Interviewer: The target is an NlpC/P60 domain-containing protein from Bacteroidales.

Target sequence: MEKVDLTRHLPDINNRELKSFASDEAVMTANDMLSLARTFIGLRYRYGGRTPKGFDCSGFTSYIFSQFGYELKRSSRDQYRCDGEIVDKMQVQPGDLIFFTGRNSKSGNVGHVGIVVDGDPVTGQITFIHSACSSGISIDTTDDPYYSKRFIGVKRVIK

Starting minibinder: MSDRERVRAAARAALRASDRVDPIAFPLVGAMLVRRALRRTSDPESRARLEAYLRSLAEIGGLDPETGRPLSLPRMRRMIRRFRRYLRRELR

This is the structural model for those sequences.
């Protein structure tokens, strides 16, 4: 178990080393949250759902975060307004919250939320896990025109 | 804080987490708490205790070797109860 994977010497390790002491616990927490989140892939969407019996979008994020001691607001709109700090889409980290409009992409109103799995610091593409009405708990990317058109912003709660 | 005290603090935090979080989340949350302590612990005996806690948590969160699927919820609950008793004995 103590054996270190040599791939940890990848080209971007220097930036991680410079920040590792300040952010190591946050990174580990985010990875553990995502491990929990992935166990629900395939679970069907449930309006108003906030438990493993079925989740709506913000019920999923609030459930995952609560297990790790972070209390989020209930609705996706209030999570965007009240929880965490704004993060540039080019600087997202695993565990950040990602926000979208609802079905009406021109409304500008938050209607959907997910948890960032990974971000591409060059392209700004974001991979996220969420409870979607049509697909339940699943992984999507902002390469999908549906999500890129609806993108609002990213918030960081894990410190 | 001494390494011995750090081990005891991690055990207390894991006990509190076992009461607060759902069984499916507990092995991950518990592991998070123990790994935080382990990163700050140098004494070999204290490290060995924390590593034993991680092994127990990994068993709770692991796959059933016969089916390849996650453990059943009743089995996870039984293993968590056993782990709680172990932690309490460590703290007496």
């Amino acid at each position: 178990m103590e054996k270190v994977d040599l791939t940890r010497h990848l080209p971007d390790i220097n930036n991680r080393e410079l920040k590792s002491f300040a952010s190591d616990e946050a990174v580990m927490t985010a990875n553990d949250m995502l491990s929990l989140a992935r166990t629900f892939i395939g679970l069907r969407y449930r309006y108003g759902g906030r438990t493993p019996k079925g989740f709506d979008c913000s019920g999923f994020t609030s459930y995952i975060f609560s297990q790790f001691g972070y209390e989020l607001k209930r609705s996706s709109r209030d999570q965007y307004r009240c929880d965490g700090e704004i993060v540039d889409k080019m600087q997202v980290q695993p565990g950040d919250l990602i926000f979208f409009t609802g079905r009406n992409s021109k409304s500008g109103n938050v209607g959907h939320v997910g948890i960032v799995v990974d971000g591409d610091p060059v392209t700004g593409q974001i991979t996220f896990i969420h409870s979607a009405c049509s697909s339940g708990i699943s992984i999507d990317t902002t390469d999908d025109p549906y999500y890129s058109k609806r993108f609002i912003g990213v918030k960081r709660v894990i410190k | 804080m001494s390494d011995r005290e750090r081990v005891r603090a991690a055990a207390r935090a894991a006990l509190r987490a076992s009461d607060r979080v759902d069984p499916i989340a507990f092995p991950l949350v518990g592991a998070m708490l123990v790994r935080r302590a382990l990163r700050r612990t140098s004494d070999p005996e204290s490290r060995a205790r924390l590593e034993a806690y991680l092994r127990s948590l990994a068993e709770i969160g692991g796959l059933d070797p016969e089916t390849g699927r996650p453990l059943s919820l009743p089995r996870m609950r039984r293993m968590i109860r056993r782990f709680r008793r172990y932690l309490r004995r460590e703290l007496r």

Designer: Every structure and outcome discussed here is a computational prediction, not a measurement.

Interviewer: What happens with R36M, R40I and E51R in the binder?

Designer: Arg36, on the binder's second helix, forms a salt bridge with target Glu25, while binder Arg40 and Glu51 have no stable partners. The predicted loss is large. The mutant cannot be placed reliably on the target, possibly because that charge pair is gone.

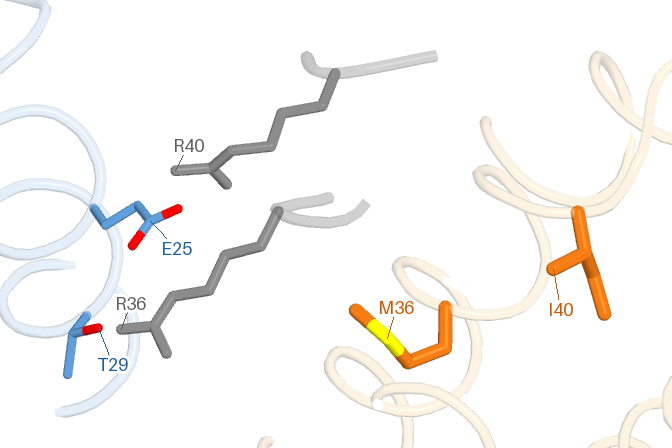
R36M and R40I overlaid on the earlier pose near target Glu25 and Thr29, with old side chains gray, new ones orange and target residues blue. Dashes in these pictures mark polar contacts in a single prediction; the description keeps to bonds found in a majority of the models.

Interviewer: And R36F with R40L?

Designer: These replace the same arginines, including the partner of target Glu25, and are computed to be highly unfavorable. No dependable pose emerges. An aromatic ring seems no better than methionine at replacing the charge, though neither mutant isolates position 36.

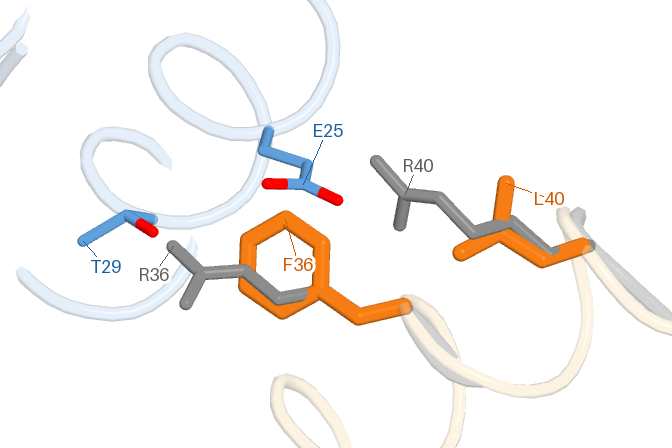
R36F and R40L overlaid on the earlier pose near target Glu25 and Thr29.

Interviewer: What about R20F, I24M and L28M?

Designer: Binder Arg20 hydrogen-bonds to the backbone of target Ser66. Binder Ile24 and Leu28 rest against target Leu36, with Leu28 also reaching target Ser35 and Phe68. The predicted effect is strongly negative, and the placement is uncertain. Phenylalanine's side chain cannot donate the hydrogen bond, which may contribute.

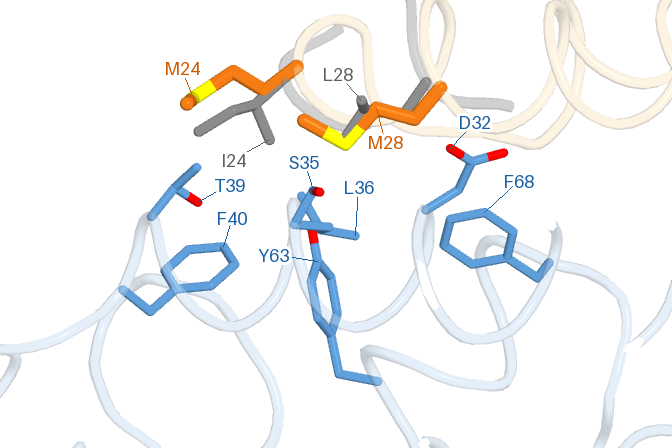
L28M and I24M near target Ser35, Leu36, Phe40 and Phe68.

Interviewer: How does R35H fare alone?

Designer: Binder Arg35 lies against target Met28 and forms a salt bridge with target Asp32. The substitution is predicted to be neutral and is not kept. In a shifted pose, histidine retains the methionine contact without the salt bridge, suggesting that this charge pair is dispensable.

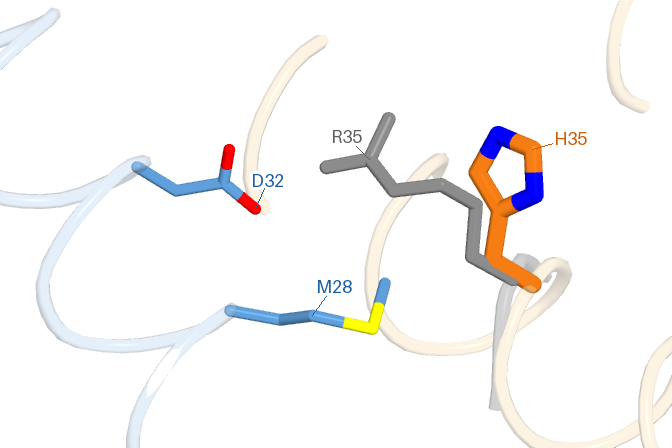
R35H beside target Met28 and Asp32.

Interviewer: What do R20Y, D22W and E51Q do?

Designer: Besides Arg20's backbone bond, these involve binder loop residue Asp22, which hydrogen-bonds to target Tyr63 and has a backbone hydrogen bond with target Gln67. Binder Glu51 has no partner. The mutant is predicted to weaken binding greatly, with no trustworthy pose. Bulky aromatics may disrupt this polar arrangement.

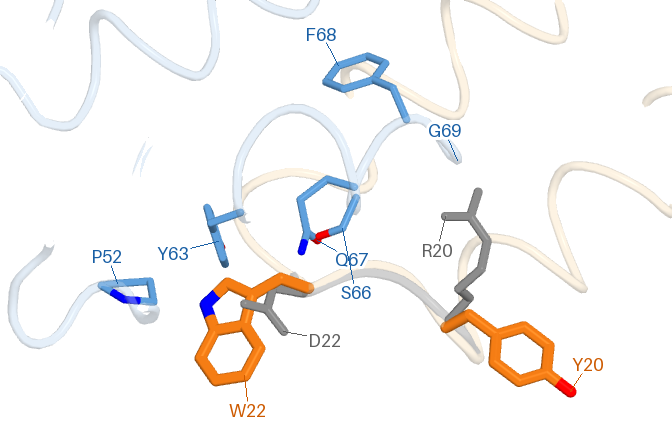
D22W and R20Y overlaid on the earlier pose near target Tyr63, Ser66 and Gln67.

Interviewer: And L28M by itself?

Designer: The binder's leucine touches target Ser35, Leu36 and Phe68. Little change is predicted, so the starting design stays. The pose shifts, and the flexible methionine keeps those neighbors while adding target Asp32. The earlier loss involving L28M therefore probably depends on R20F, I24M or the combination.

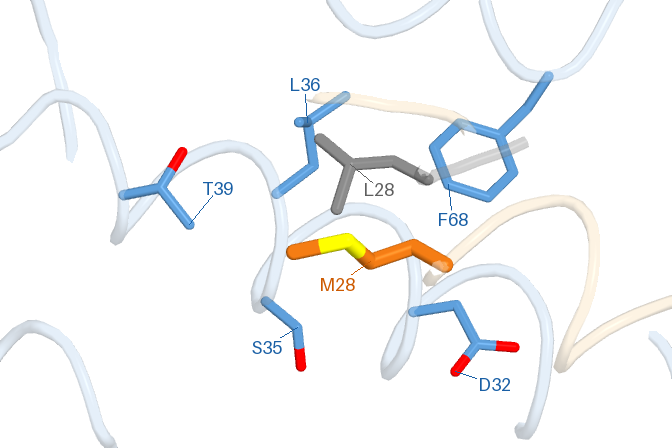
L28M among target Asp32, Ser35, Leu36 and Phe68.

Interviewer: What about R39L?

Designer: Binder Arg39, late in the second helix, touches target Asp24 without forming a salt bridge. There is a predicted gain, making this the best design so far. The binder shifts and leucine settles against target Met28, plausibly a better match between nonpolar side chains.

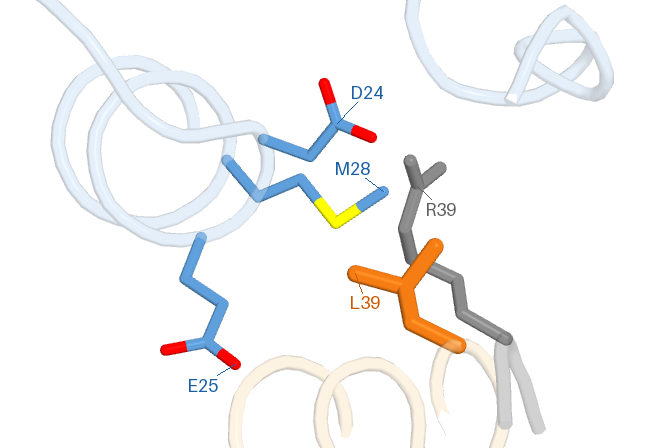
R39L near target Asp24, Glu25 and Met28.

Interviewer: With Leu39 carried forward, what follows from R20L, D22T and R35N?

Designer: Binder Arg20 now bonds to the backbone of target Ser66 and Gln67. Binder Asp22 still engages target Tyr63 and Gln67, and binder Arg35 meets target Met28 and Asp32. The combination is computed to be very unfavorable. Its placement is unresolved, but disturbing several polar contacts together is a plausible cause.

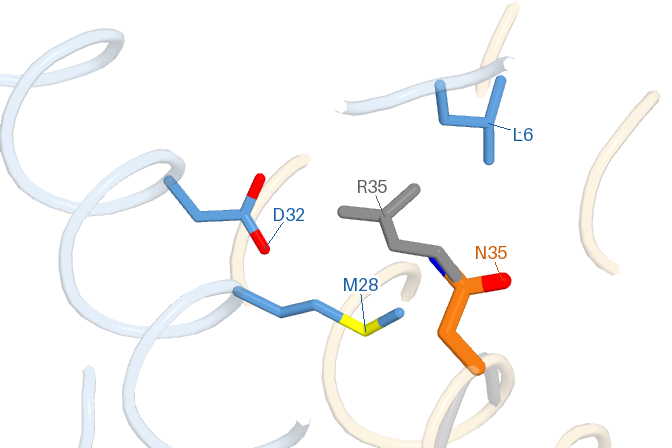
R35N overlaid on the earlier pose near target Leu6, Met28 and Asp32.

Interviewer: How about L28Y with R35H?

Designer: Binder Leu28 now touches target Ser35 and Leu36, while binder Arg35 retains target Met28 and Asp32. The pair is predicted to strengthen binding greatly, and both substitutions join the best design so far.

Tyrosine keeps leucine's neighbors and extends to target Thr39. Histidine stays against target Met28 and hydrogen-bonds to target Asp32. As the pose shifts, binder Ile24 meets target Phe40, and binder Met32 gains packing and a backbone hydrogen bond with target Asp32, although binder Arg20 releases target Ser66. Since R35H was neutral earlier, the larger ring at position 28 may drive the gain, but tyrosine is not tested alone.

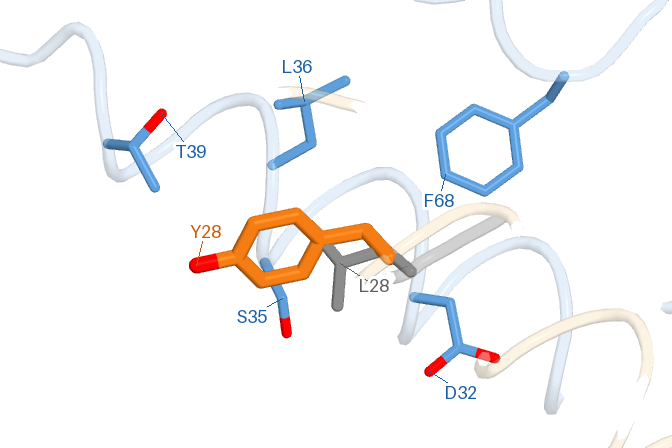
L28Y beside target Ser35, Leu36 and Thr39.

Interviewer: What happens with V21Q and A25K?

Designer: Binder Val21 and Ala25 both touch target Gln67, and the alanine also meets target Leu36. A large predicted loss results, without a reliable pose. A long, charged lysine may not fit where alanine sits so close to the target.

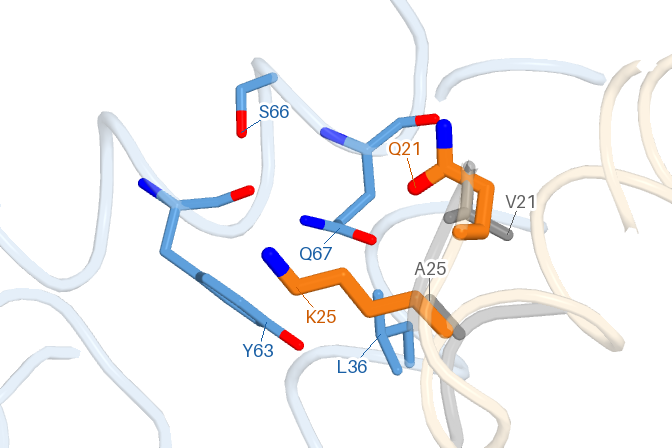
A25K and V21Q overlaid on the earlier pose near target Leu36, Tyr63 and Gln67.

Interviewer: And V21P, A25K and R40N?

Designer: These alter the same patch plus binder Arg40, which now forms a salt bridge with target Glu25. They are predicted to be severely deleterious, and docking is again uncertain. Lysine remains a suspect, though proline could distort the loop and asparagine removes a charge.

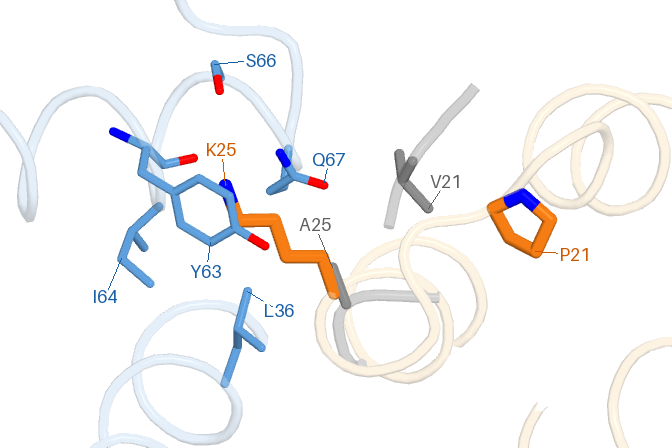
A25K and V21P overlaid on the earlier pose near target Leu36, Tyr63 and Gln67.

Interviewer: What about V21A, A25M and H35T?

Designer: Here that patch changes alongside binder His35, the partner of target Met28 and Asp32. The predicted effect is sharply negative, with no convincing placement. Crowding at position 25 would fit both methionine and lysine, but binder Val21 changes each time too.

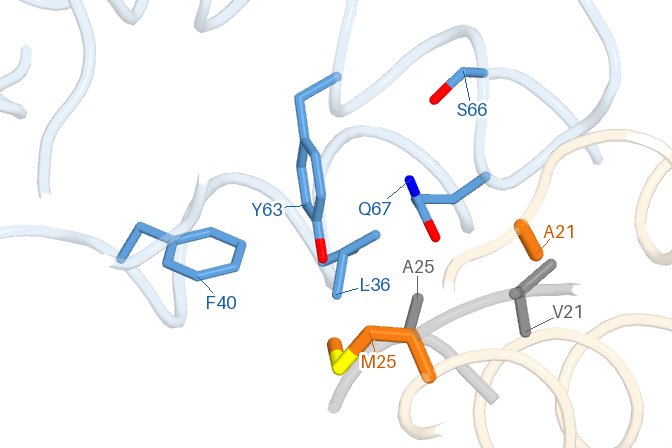
A25M and V21A near target Leu36, Phe40, Tyr63 and Gln67.

Interviewer: How do R20K, R36E and R40Y fare?

Designer: Binder Arg20 bonds to the backbone of target Gln67. Binder Arg36 and Arg40 pair with target Glu25, and Arg36 also hydrogen-bonds to target Thr29. The mutant is computed to be highly unfavorable. In its shifted pose, lysine has no lasting contact, glutamate lies against target Glu25, and tyrosine hydrogen-bonds to that same residue. Trading salt bridges for neighboring negative charges probably hurts.

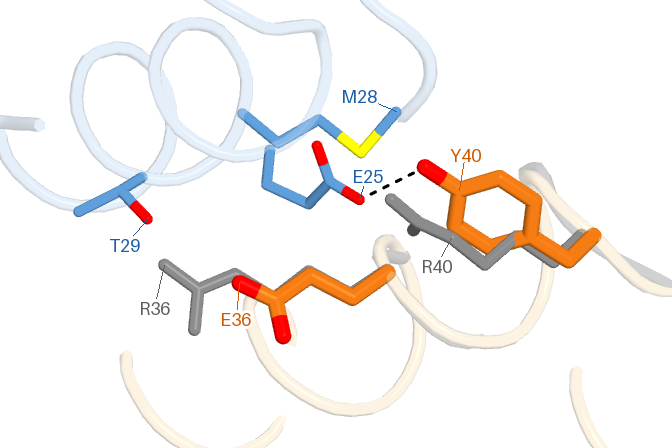
R36E and R40Y near target Glu25, Met28 and Thr29, with the old binder overlaid on the new pose.

Interviewer: What does S42R do?

Designer: Ser42 sits in a binder loop with no persistent target contact. The substitution is predicted to be neutral and is not retained. Arginine finds no partner either, which likely explains the result.

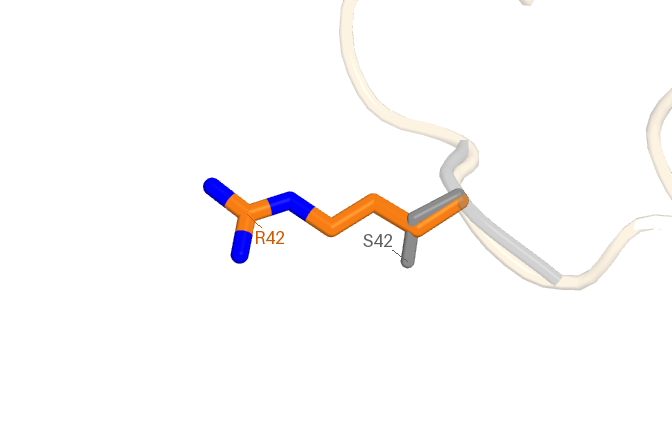
S42R, with no target residue near enough to draw.

Interviewer: And R36Y alone?

Designer: This replaces the binder arginine linking target Glu25 and Thr29. The predicted loss is large. Tyrosine instead rests on target Met28 as the pose moves. Binder Leu39 loses target Glu25 and Met28, and binder Arg40 loses its salt bridge. Because it stands alone, this substitution is the clearest evidence that Arg36 anchors this end of the helix.

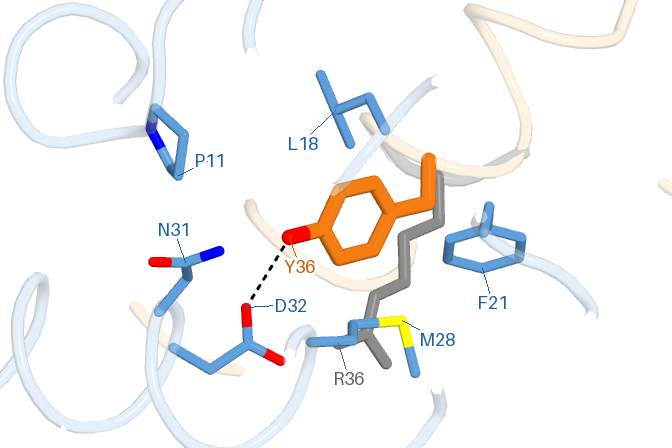
R36Y near target Phe21, Met28 and Asp32, with the old binder overlaid on the new pose.

Interviewer: What about D3E, A14L and H35R?

Designer: Asp3 and Ala14, in the binder's first helix, have no regular partners, while binder His35 contacts target Met28 and Asp32. The computed effect is about neutral, and none is kept. Arginine touches the same methionine and restores the salt bridge to the aspartate, so either side chain appears to serve alongside binder Tyr28.

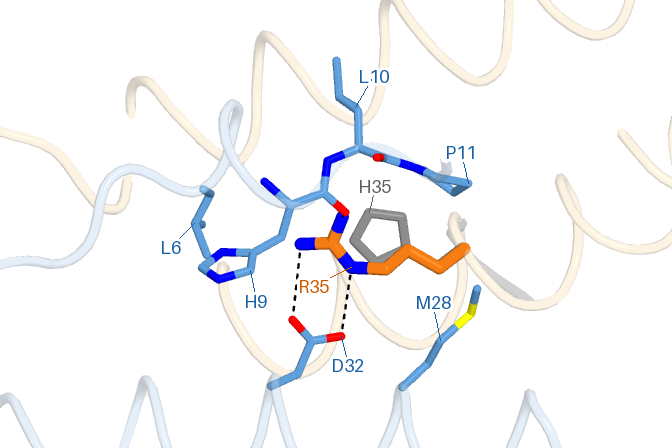
H35R near target Leu6, Met28 and Asp32, with the old binder overlaid on the new pose.

Interviewer: How about I24V with R36E?

Designer: Binder Ile24 leans on target Phe40, and binder Arg36 holds target Glu25 and Thr29. The pair is predicted to weaken binding substantially. The shorter valine only grazes target Leu36, Phe40 and Tyr63. Glutamate keeps a hydrogen bond to target Thr29 but cannot form a salt bridge with target Glu25. Repulsion and looser packing may both contribute.

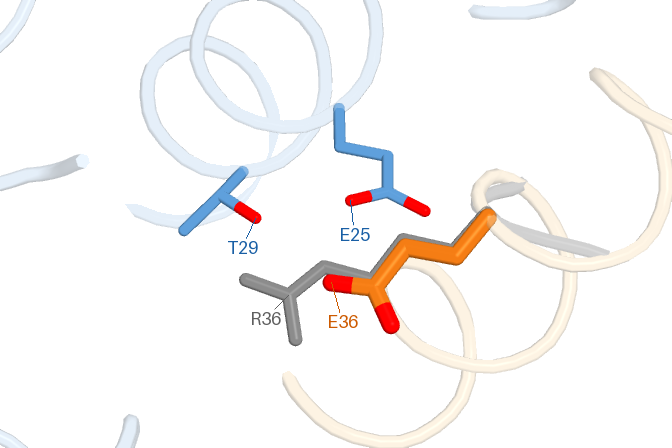
R36E beside target Glu25 and Thr29, with the old binder overlaid on the new pose.

Interviewer: What happens with S42R, Y53R and L71Y?

Designer: Binder Ser42 and Leu71 lie in loops and Tyr53 in the third helix, and none consistently touches the target. The predicted effect is positive, and all are kept. The new side chains also lack stable partners. Elsewhere, binder Ala31 meets target Leu6, binder His35 hydrogen-bonds to that leucine's backbone, and binder Leu54 reaches target Thr7. The benefit may be indirect, but the contacts do not explain how it arises. S42R alone was neutral, which points to the other substitutions or the combination.

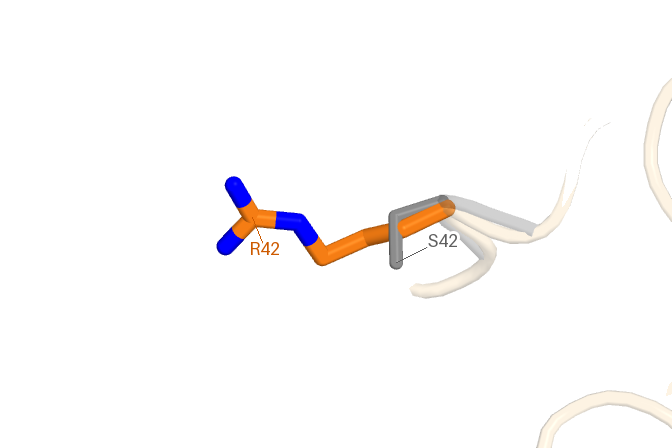
S42R in this mutant, with no target residue near enough to draw.

Interviewer: Which design is best overall?

Designer: The one carrying L28Y, R35H, R39L, S42R, Y53R and L71Y, a large predicted gain over the start with a confidently modelled interface.

Final sequence: MSDRERVRAAARAALRASDRVDPIAFPYVGAMLVHRALLRTRDPESRARLEARLRSLAEIGGLDPETGRPYSLPRMRRMIRRFRRYLRRELR

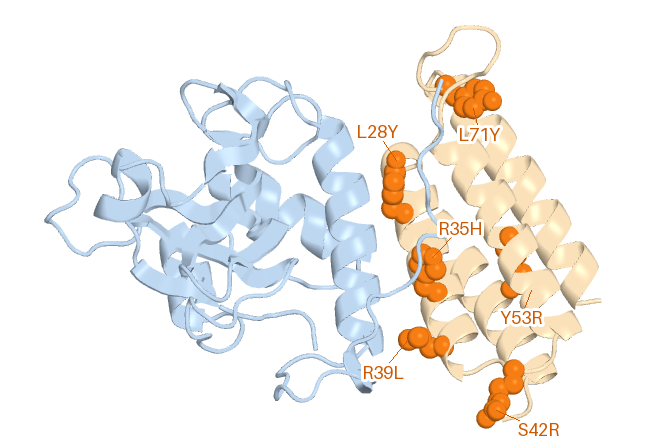
The final complex, with the target pale blue, the binder pale orange and side chains that differ from the start as orange spheres.

Interviewer: What does this target want from a binder?

Designer: The predictions favor an interface carried mainly by the binder's second helix, with Arg36 pairing with target Glu25, supported by binder Arg40. They favor nonpolar leucine at binder position 39 against target Met28, and tyrosine at binder position 28 across target Ser35, Leu36 and Thr39. Histidine or arginine suits binder position 35, opposite target Asp32. Binder Val29 and Met32 cover target Phe68, though neither is varied.

Less certainly, since these positions change only in combinations, they favor keeping binder Ile24 against target Phe40, compact Val21 and Ala25 against target Gln67, and the hydrogen-bonding Arg20 and Asp22 near target Tyr63 and Gln67. They argue against long side chains at binder position 25, against disturbing those hydrogen bonds and, most clearly, against acidic, aromatic or other nonpolar replacements for binder Arg36.